Side-Chain Choices in a Minibinder Against an Antirestriction Protein

The binder covered a largely helical surface on an antirestriction protein from Pseudomonadota, where nonpolar side chains lay among acidic ones beside a glycine-rich loop and a short piece of strand. All structures and outcomes here were computational predictions, untested by experiment.

Target sequence: MAFANCTTQVQKSVVPDAESIDFMPGIFGMKCLRVEMLVFSYMDKLSADYAGGRWVFCQLSNGGFFMYPQADQPMRIFVDGNHFEGSMSAEAAGIVACLFALCHFASECDLGGEHYHLLRDYALDHPEASGIFQAID

Starting binder, 93 residues: RALSILMAAAENNFPKFLRLLKDLRKAGVTDLEEIKRAVRELAERAVREEFEREGVEELDEEEEEELEELMEEFVDHMAGRVSGHFPPPKKKQ

Structure prediction before any mutation:
Amino acid sequence: MAFANCTTQVQKSVVPDAESIDFMPGIFGMKCLRVEMLVFSYMDKLSADYAGGRWVFCQLSNGGFFMYPQADQPMRIFVDGNHFEGSMSAEAAGIVACLFALCHFASECDLGGEHYHLLRDYALDHPEASGIFQAID
Amino acid sequence: RALSILMAAAENNFPKFLRLLKDLRKAGVTDLEEIKRAVRELAERAVREEFEREGVEELDEEEEEELEELMEEFVDHMAGRVSGHFPPPKKKQ
């Protein structure tokens, strides 16, 4: 046996505070401000439970990213366009918000579409994939 | 006009904002209001430079009010990069 099979699925790692200031600028340059504001806006539209607060930033092994609000409770998600209603972890809700934001940003910058697909690849194997994919359908 | 001035100020000074945030963290500044004051000071200087570059002497009252609201949001957003706290959007899209 030449080597053990490692998981081939996309892995996430939490961006530590020491690296957080440069993380999003390292991906998007100054456009990181626009991307982040879109994420916050979509999170606010998607969930009445969102009230701002701390956000966790995650790097993906395929070069993607996502971010999610730090919350102790599942978040209720309502998607106006497809009428999805459901509860999911704050992490999953953040993934949904990021997918909407990156899809939106794709009309403004090719990096939007690139990062949309990188995050989507991670979401395929997420424990809450079913809810995530129903929300973004 | 207020949004375009602020965006230009942020764009033209983005490395300075990142440097300020890193300096604040390296210095161990954790008080949110202290972080906001430092960011606000740089942002106000950056906006003043944009007024000079574009030859803008005055904004009308509505534009000044809009700029203040946008500035407050920008400062909160930038300070959040150090403090870890981001307020919710004030105006929904």

The binder's first helix lay along target Asp17 to Leu33, its third helix met target Leu33 to Met37, and the loop that followed reached target Phe40, Asp44 and Ala51 to Trp55. Each design introduced mutations into the current lead, initially this starting binder, and was compared with it.

The first design combined Arg81→Gln, Phe86→Tyr and Pro88→Gln, a predicted loss for binding. On the third helix, binder Gln81 made only a hydrogen bond to target Glu36, where arginine had formed a salt bridge. In the loop, Tyr86 lost target Phe57, while Gln88 gained hydrogen bonds to target Asp44 and the Tyr50 backbone. These new bonds apparently did not repay the losses, though no single mutation could be blamed.

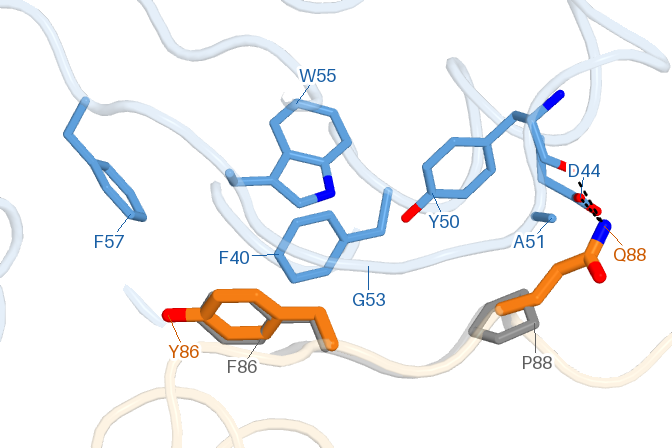
Phe86→Tyr and Pro88→Gln near target Phe40, Asp44, Tyr50 and Trp55, with old side chains gray, new ones orange and target residues blue. These views use one predicted model apiece and draw its polar contacts as dashes; the text counts only contacts that most of the models share.

With Phe14→Met in the first helix, the binder's hold was predicted to loosen. The phenylalanine had rested against target Pro25, Gly29, Met30 and Leu33, whereas methionine reached Cys32 and Leu33. A broad, rigid ring probably covered this nonpolar patch better than a flexible chain.

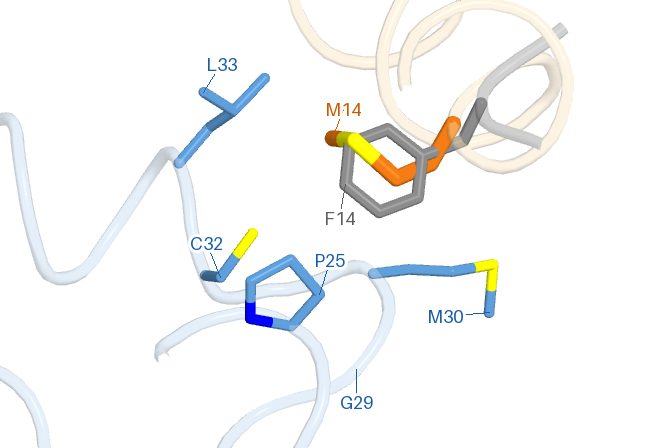
Phe14→Met with target Pro25, Gly29, Met30, Cys32 and Leu33.

A design carrying Phe14→Leu, Phe74→Tyr and Arg81→Glu came out behind the current lead in the prediction. Binder Leu14 retained only target Met30, and Glu81 set a negative charge beside target Glu36 in place of the salt bridge. Lost coverage and repulsion plausibly outweighed the closer packing of Tyr74, in the third helix, against target Leu33.

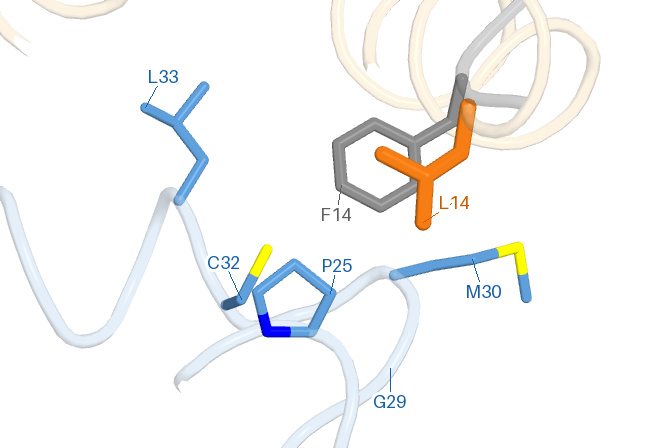
Phe14→Leu with target Pro25, Gly29, Met30 and Leu33.

Introducing Glu11→Pro left predicted binding about steady. Proline lay against target Met30 as glutamate had, suggesting that this first-helix contact did not need a charge. The starting binder remained the current lead.

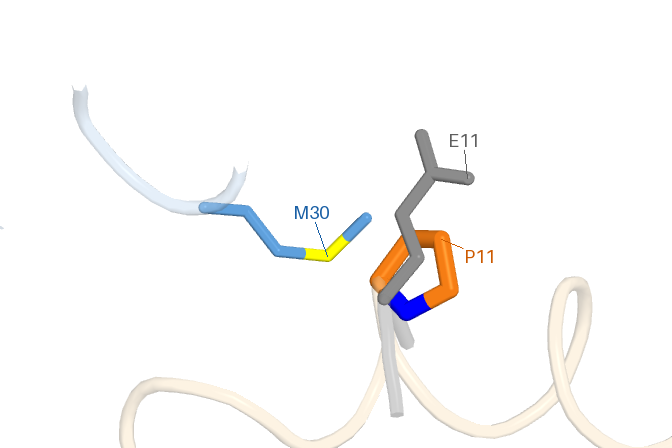
Glu11→Pro beside target Met30.

When the binder acquired Glu11→Trp, Lys22→His and Phe74→Ile, the modelled complex was less stable. Binder Trp11 still met target Met30, and Ile74 only grazed target Met37. In the first helix, His22 kept target Ile21 but replaced the salt bridge to target Asp22 with a hydrogen bond. Histidine is mostly uncharged at neutral pH, so weaker attraction was one possible cause.

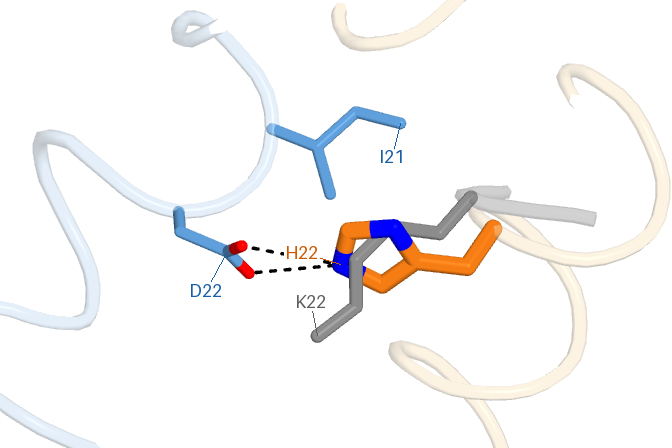
Lys22→His with target Ile21 and Asp22.

Glu50→Gln, His85→Glu and Phe86→Arg yielded a binder predicted to grip more firmly. Binder His85 had only brushed target Gly53 and Arg54, but Glu85 formed a salt bridge with Arg54. Arg86 gave up some aromatic packing while preserving contact with target Phe40 and the backbone hydrogen bond to Gly53. Gln50, in the second helix, had no lasting target contact. The new charge pair was an appealing explanation, although it was never isolated. All three mutations were carried forward in the current lead.

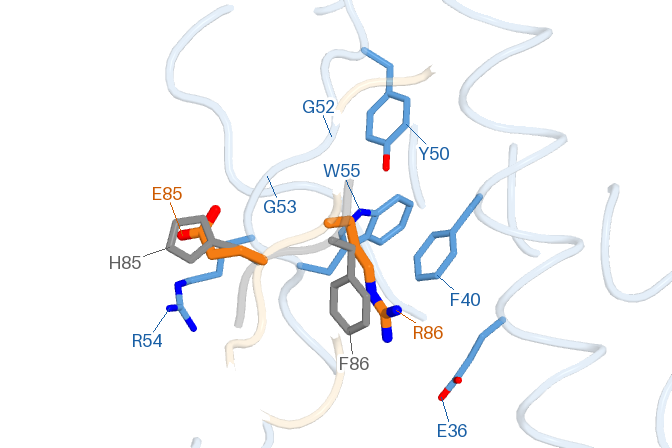
His85→Glu and Phe86→Arg with target Phe40, Gly53, Arg54 and Trp55.

Arg25→Ala, His77→Phe and Met78→Leu together were a large predicted loss for binding. In the first helix, binder Arg25 had hydrogen-bonded to target Ser20 and the Asp17 backbone, which an alanine side chain could not do. In the third, Phe77 preserved the packing of histidine but lacked its hydrogen bond to target Glu36, and Leu78 drew back from target Leu33. Removing polar anchors from both helices probably contributed.

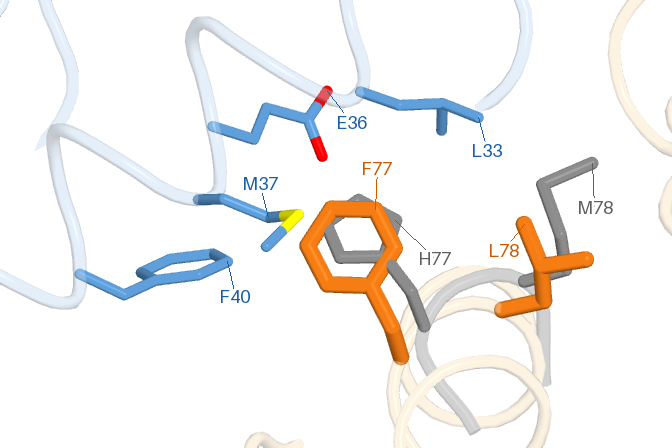
His77→Phe and Met78→Leu with target Leu33, Glu36, Met37 and Phe40.

With Pro89→Val in the loop, the binder's hold was predicted to tighten. Proline had touched target Asp44, Tyr50 and Ala51. Valine lay against Phe40 and Asp44 instead, and binder Pro88 regained its contact with target Ala51. The compact, branched side chain seemed to suit the aromatic ring of Phe40. This design became the current lead.

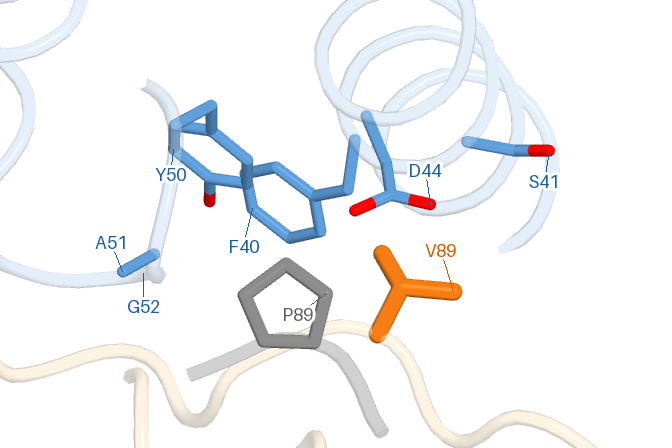
Pro89→Val with target Phe40, Asp44, Tyr50 and Ala51.

Glu11→Gly came out roughly level with the current lead in the prediction. Glycine scarcely reached target Met30, implying that the glutamate's packing there had contributed little. The mutation was not kept.

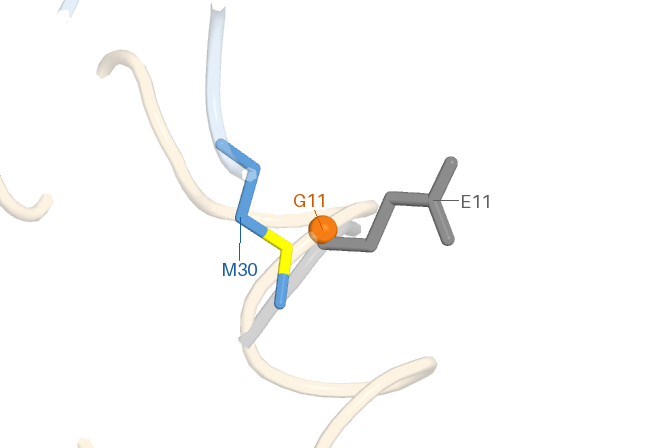
Glu11→Gly beside target Met30.

Introducing Arg81→Gln, Arg86→Pro and Pro87→Leu gave much looser predicted binding. The binder shifted on the target, and Gln81 touched target Phe57 in place of the arginine's salt bridge to Glu36 and hydrogen bond to the Ile21 backbone. Pro86, whose backbone cannot donate a hydrogen bond, lost the link to target Gly53 and the packing on Phe40 and Trp55. Leu87 remained peripheral. Either disrupted anchor might have prompted the shift.

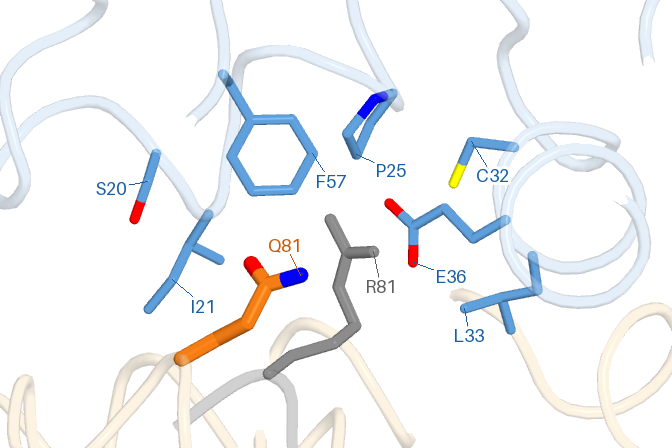
Arg81→Gln with target Ile21, Pro25, Glu36 and Phe57.

Once the binder acquired Glu11→Asp, Leu21→Val and Pro87→Leu, the modelled complex was far less stable. Binder Asp11 and Val21 still met target Met30 and Ile21, respectively, and Leu87 hardly touched the target, so their own contacts did not explain the result. Elsewhere, binder Leu18 lost its packing on target Pro25, and Lys22 its packing on target Asp22. Aspartate and valine are poor helix formers and might have unsettled the first helix.

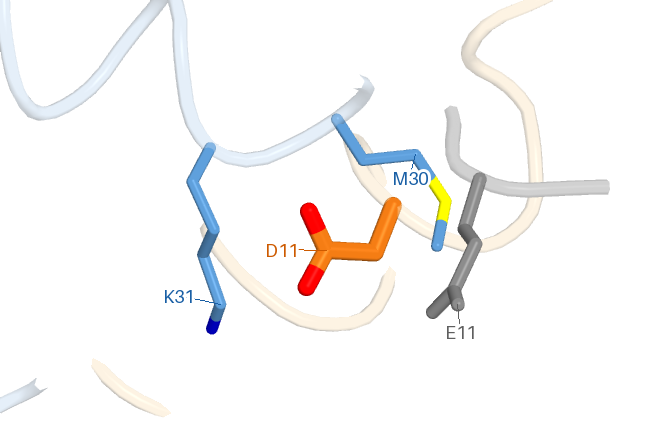
Glu11→Asp with target Met30 and Lys31.

Arg25→Met, Ser83→Asp and Pro88→Trp yielded a binder predicted to grip far less firmly. Binder Met25 lost the hydrogen bonds to target Asp17 and Ser20. At the end of the third helix, Asp83 lacked the backbone hydrogen bond that serine had made to target Arg54. Despite its size, Trp88 only skimmed target Ala51 to Gly53, and so apparently offered little compensation.

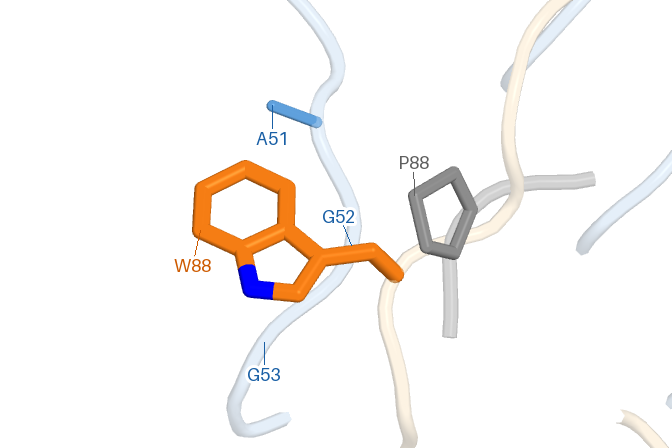
Pro88→Trp with target Ala51, Gly52 and Gly53.

Phe74→Glu alone was a large predicted loss for binding. The binder's phenylalanine had packed against target Leu33, which glutamate scarcely touched, and the distant salt bridge from binder Glu85 to target Arg54 also disappeared. A carboxylate was probably a poor neighbor for leucine, especially near the acidic target Glu36.

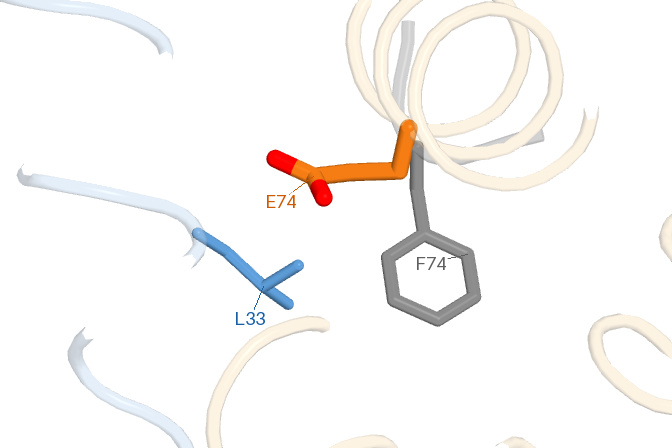
Phe74→Glu beside target Leu33.

With Phe14→Leu, His77→Leu and Val89→Leu, the binder's hold was predicted to loosen greatly. Binder Leu14 no longer reached target Pro25. Leu77 touched only target Leu33, giving up the hydrogen bond to Glu36 and the packing on Met37 and Phe40. Leu89 kept the contacts of valine and added target Ser41, which made the two helical mutations the likelier causes.

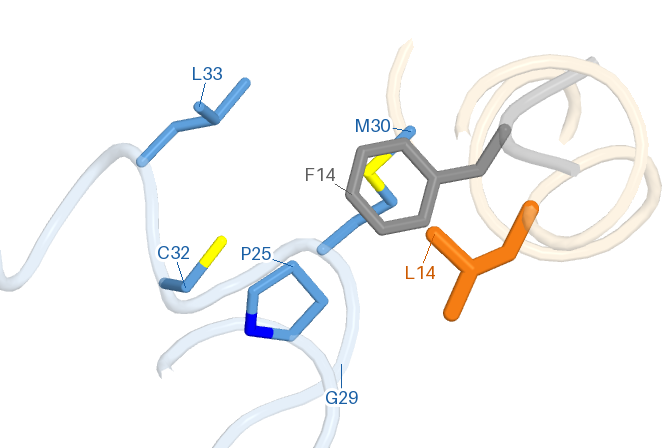
Phe14→Leu with target Pro25, Gly29 and Met30.

Pro88→Ala came out behind the current lead in the prediction. Alanine still touched target Ala51, but binder Glu85 lost its salt bridge to target Arg54, and Val89 left target Phe40. The proline ring restricts the backbone, and it may have held these neighbors in position.

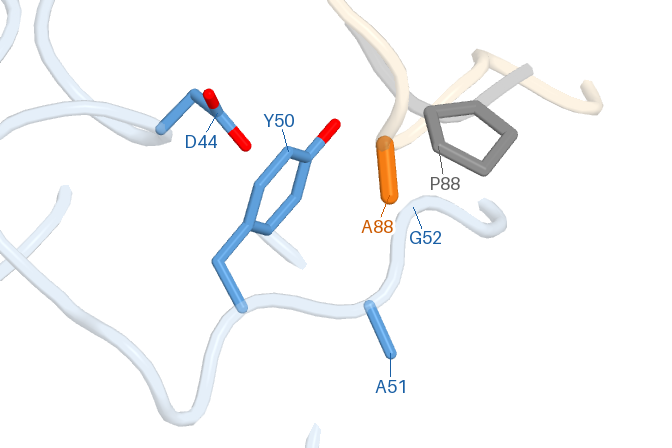
Pro88→Ala with target Asp44, Tyr50, Ala51 and Gly52.

Introducing Leu21→Phe, Arg25→His and Pro87→Lys gave much looser predicted binding. Binder Phe21 and His25 both lay against target Ile21, but histidine did not reproduce the arginine's hydrogen bonds, and Lys87 made only glancing contact. The binder shifted, and its Leu18 and Lys22 left target Pro25 and Ile21, respectively. The missing bonds or the added bulk at position 21 could have been responsible.

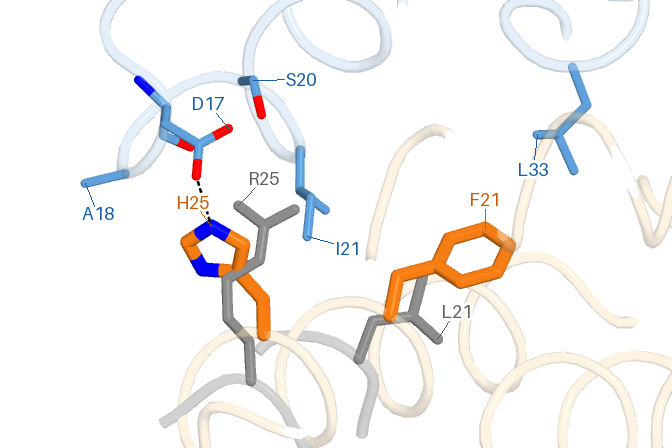
Leu21→Phe and Arg25→His with target Asp17, Ser20 and Ile21.

When the binder acquired Gly84→Asp, Arg86→Ser and Pro88→Ser, the modelled complex was far less stable. Binder Ser86 hydrogen-bonded to the backbone of target Arg54 but lost Phe40, Trp55 and the bond to Gly53. Asp84 and Ser88 barely met the target, and the salt bridge from binder Glu85 was gone. Replacing a glycine and a proline together probably reshaped the loop.

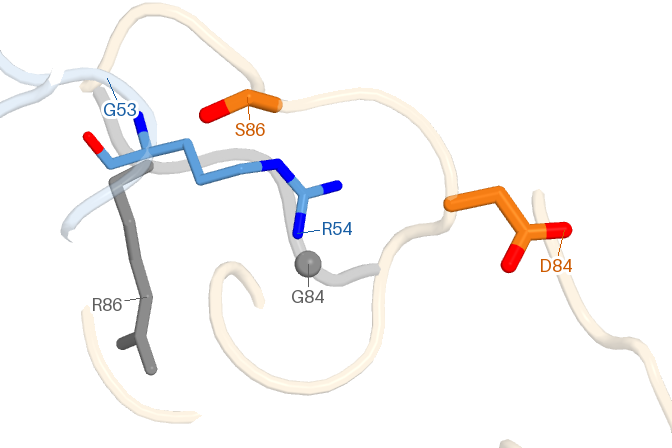
Gly84→Asp and Arg86→Ser with target Gly53 and Arg54, the old binder overlaid on the new pose.

The best design overall carried Glu50→Gln, His85→Glu, Phe86→Arg and Pro89→Val. It was predicted to bind far better than the starting binder, and its interface was modelled with confidence.

Final binder: RALSILMAAAENNFPKFLRLLKDLRKAGVTDLEEIKRAVRELAERAVREQFEREGVEELDEEEEEELEELMEEFVDHMAGRVSGERPPVKKKQ

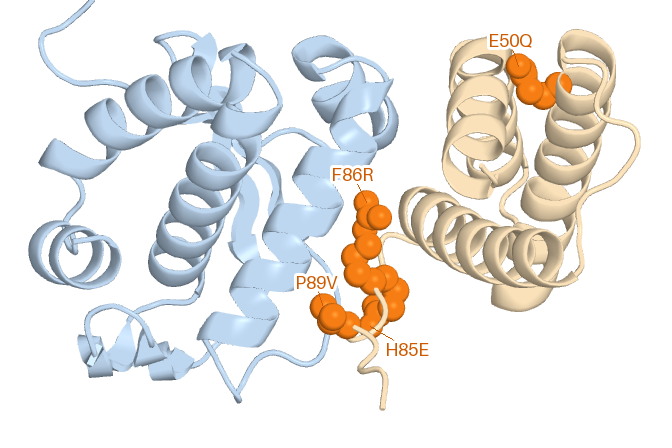
The final complex, with the target pale blue, the binder pale orange and side chains that differ from the start as orange spheres.

Along the binder's helices, the predictions favored aromatic rings at position 14, over target Pro25, Gly29 and Met30, and at position 74, against target Leu33. They also favored keeping polar partners around this patch: binder Arg25 for target Asp17 and Ser20, Lys22 for target Asp22, and His77 and Arg81 for target Glu36. The evidence for these partners came only from combined mutations. Binder position 11 was tolerant, accepting proline or glycine with little predicted change.

In the binder's loop, the predictions favored glutamate at 85 facing target Arg54, a large side chain at 86 that reached target Phe40 while its backbone bonded to Gly53, proline at 88, and valine at 89 against target Phe40 and Asp44. They argued against placing acidic side chains near target Leu33 or Glu36, exchanging hydrogen-bonding anchors for nonpolar groups, and replacing the residues that appeared to hold the loop in shape.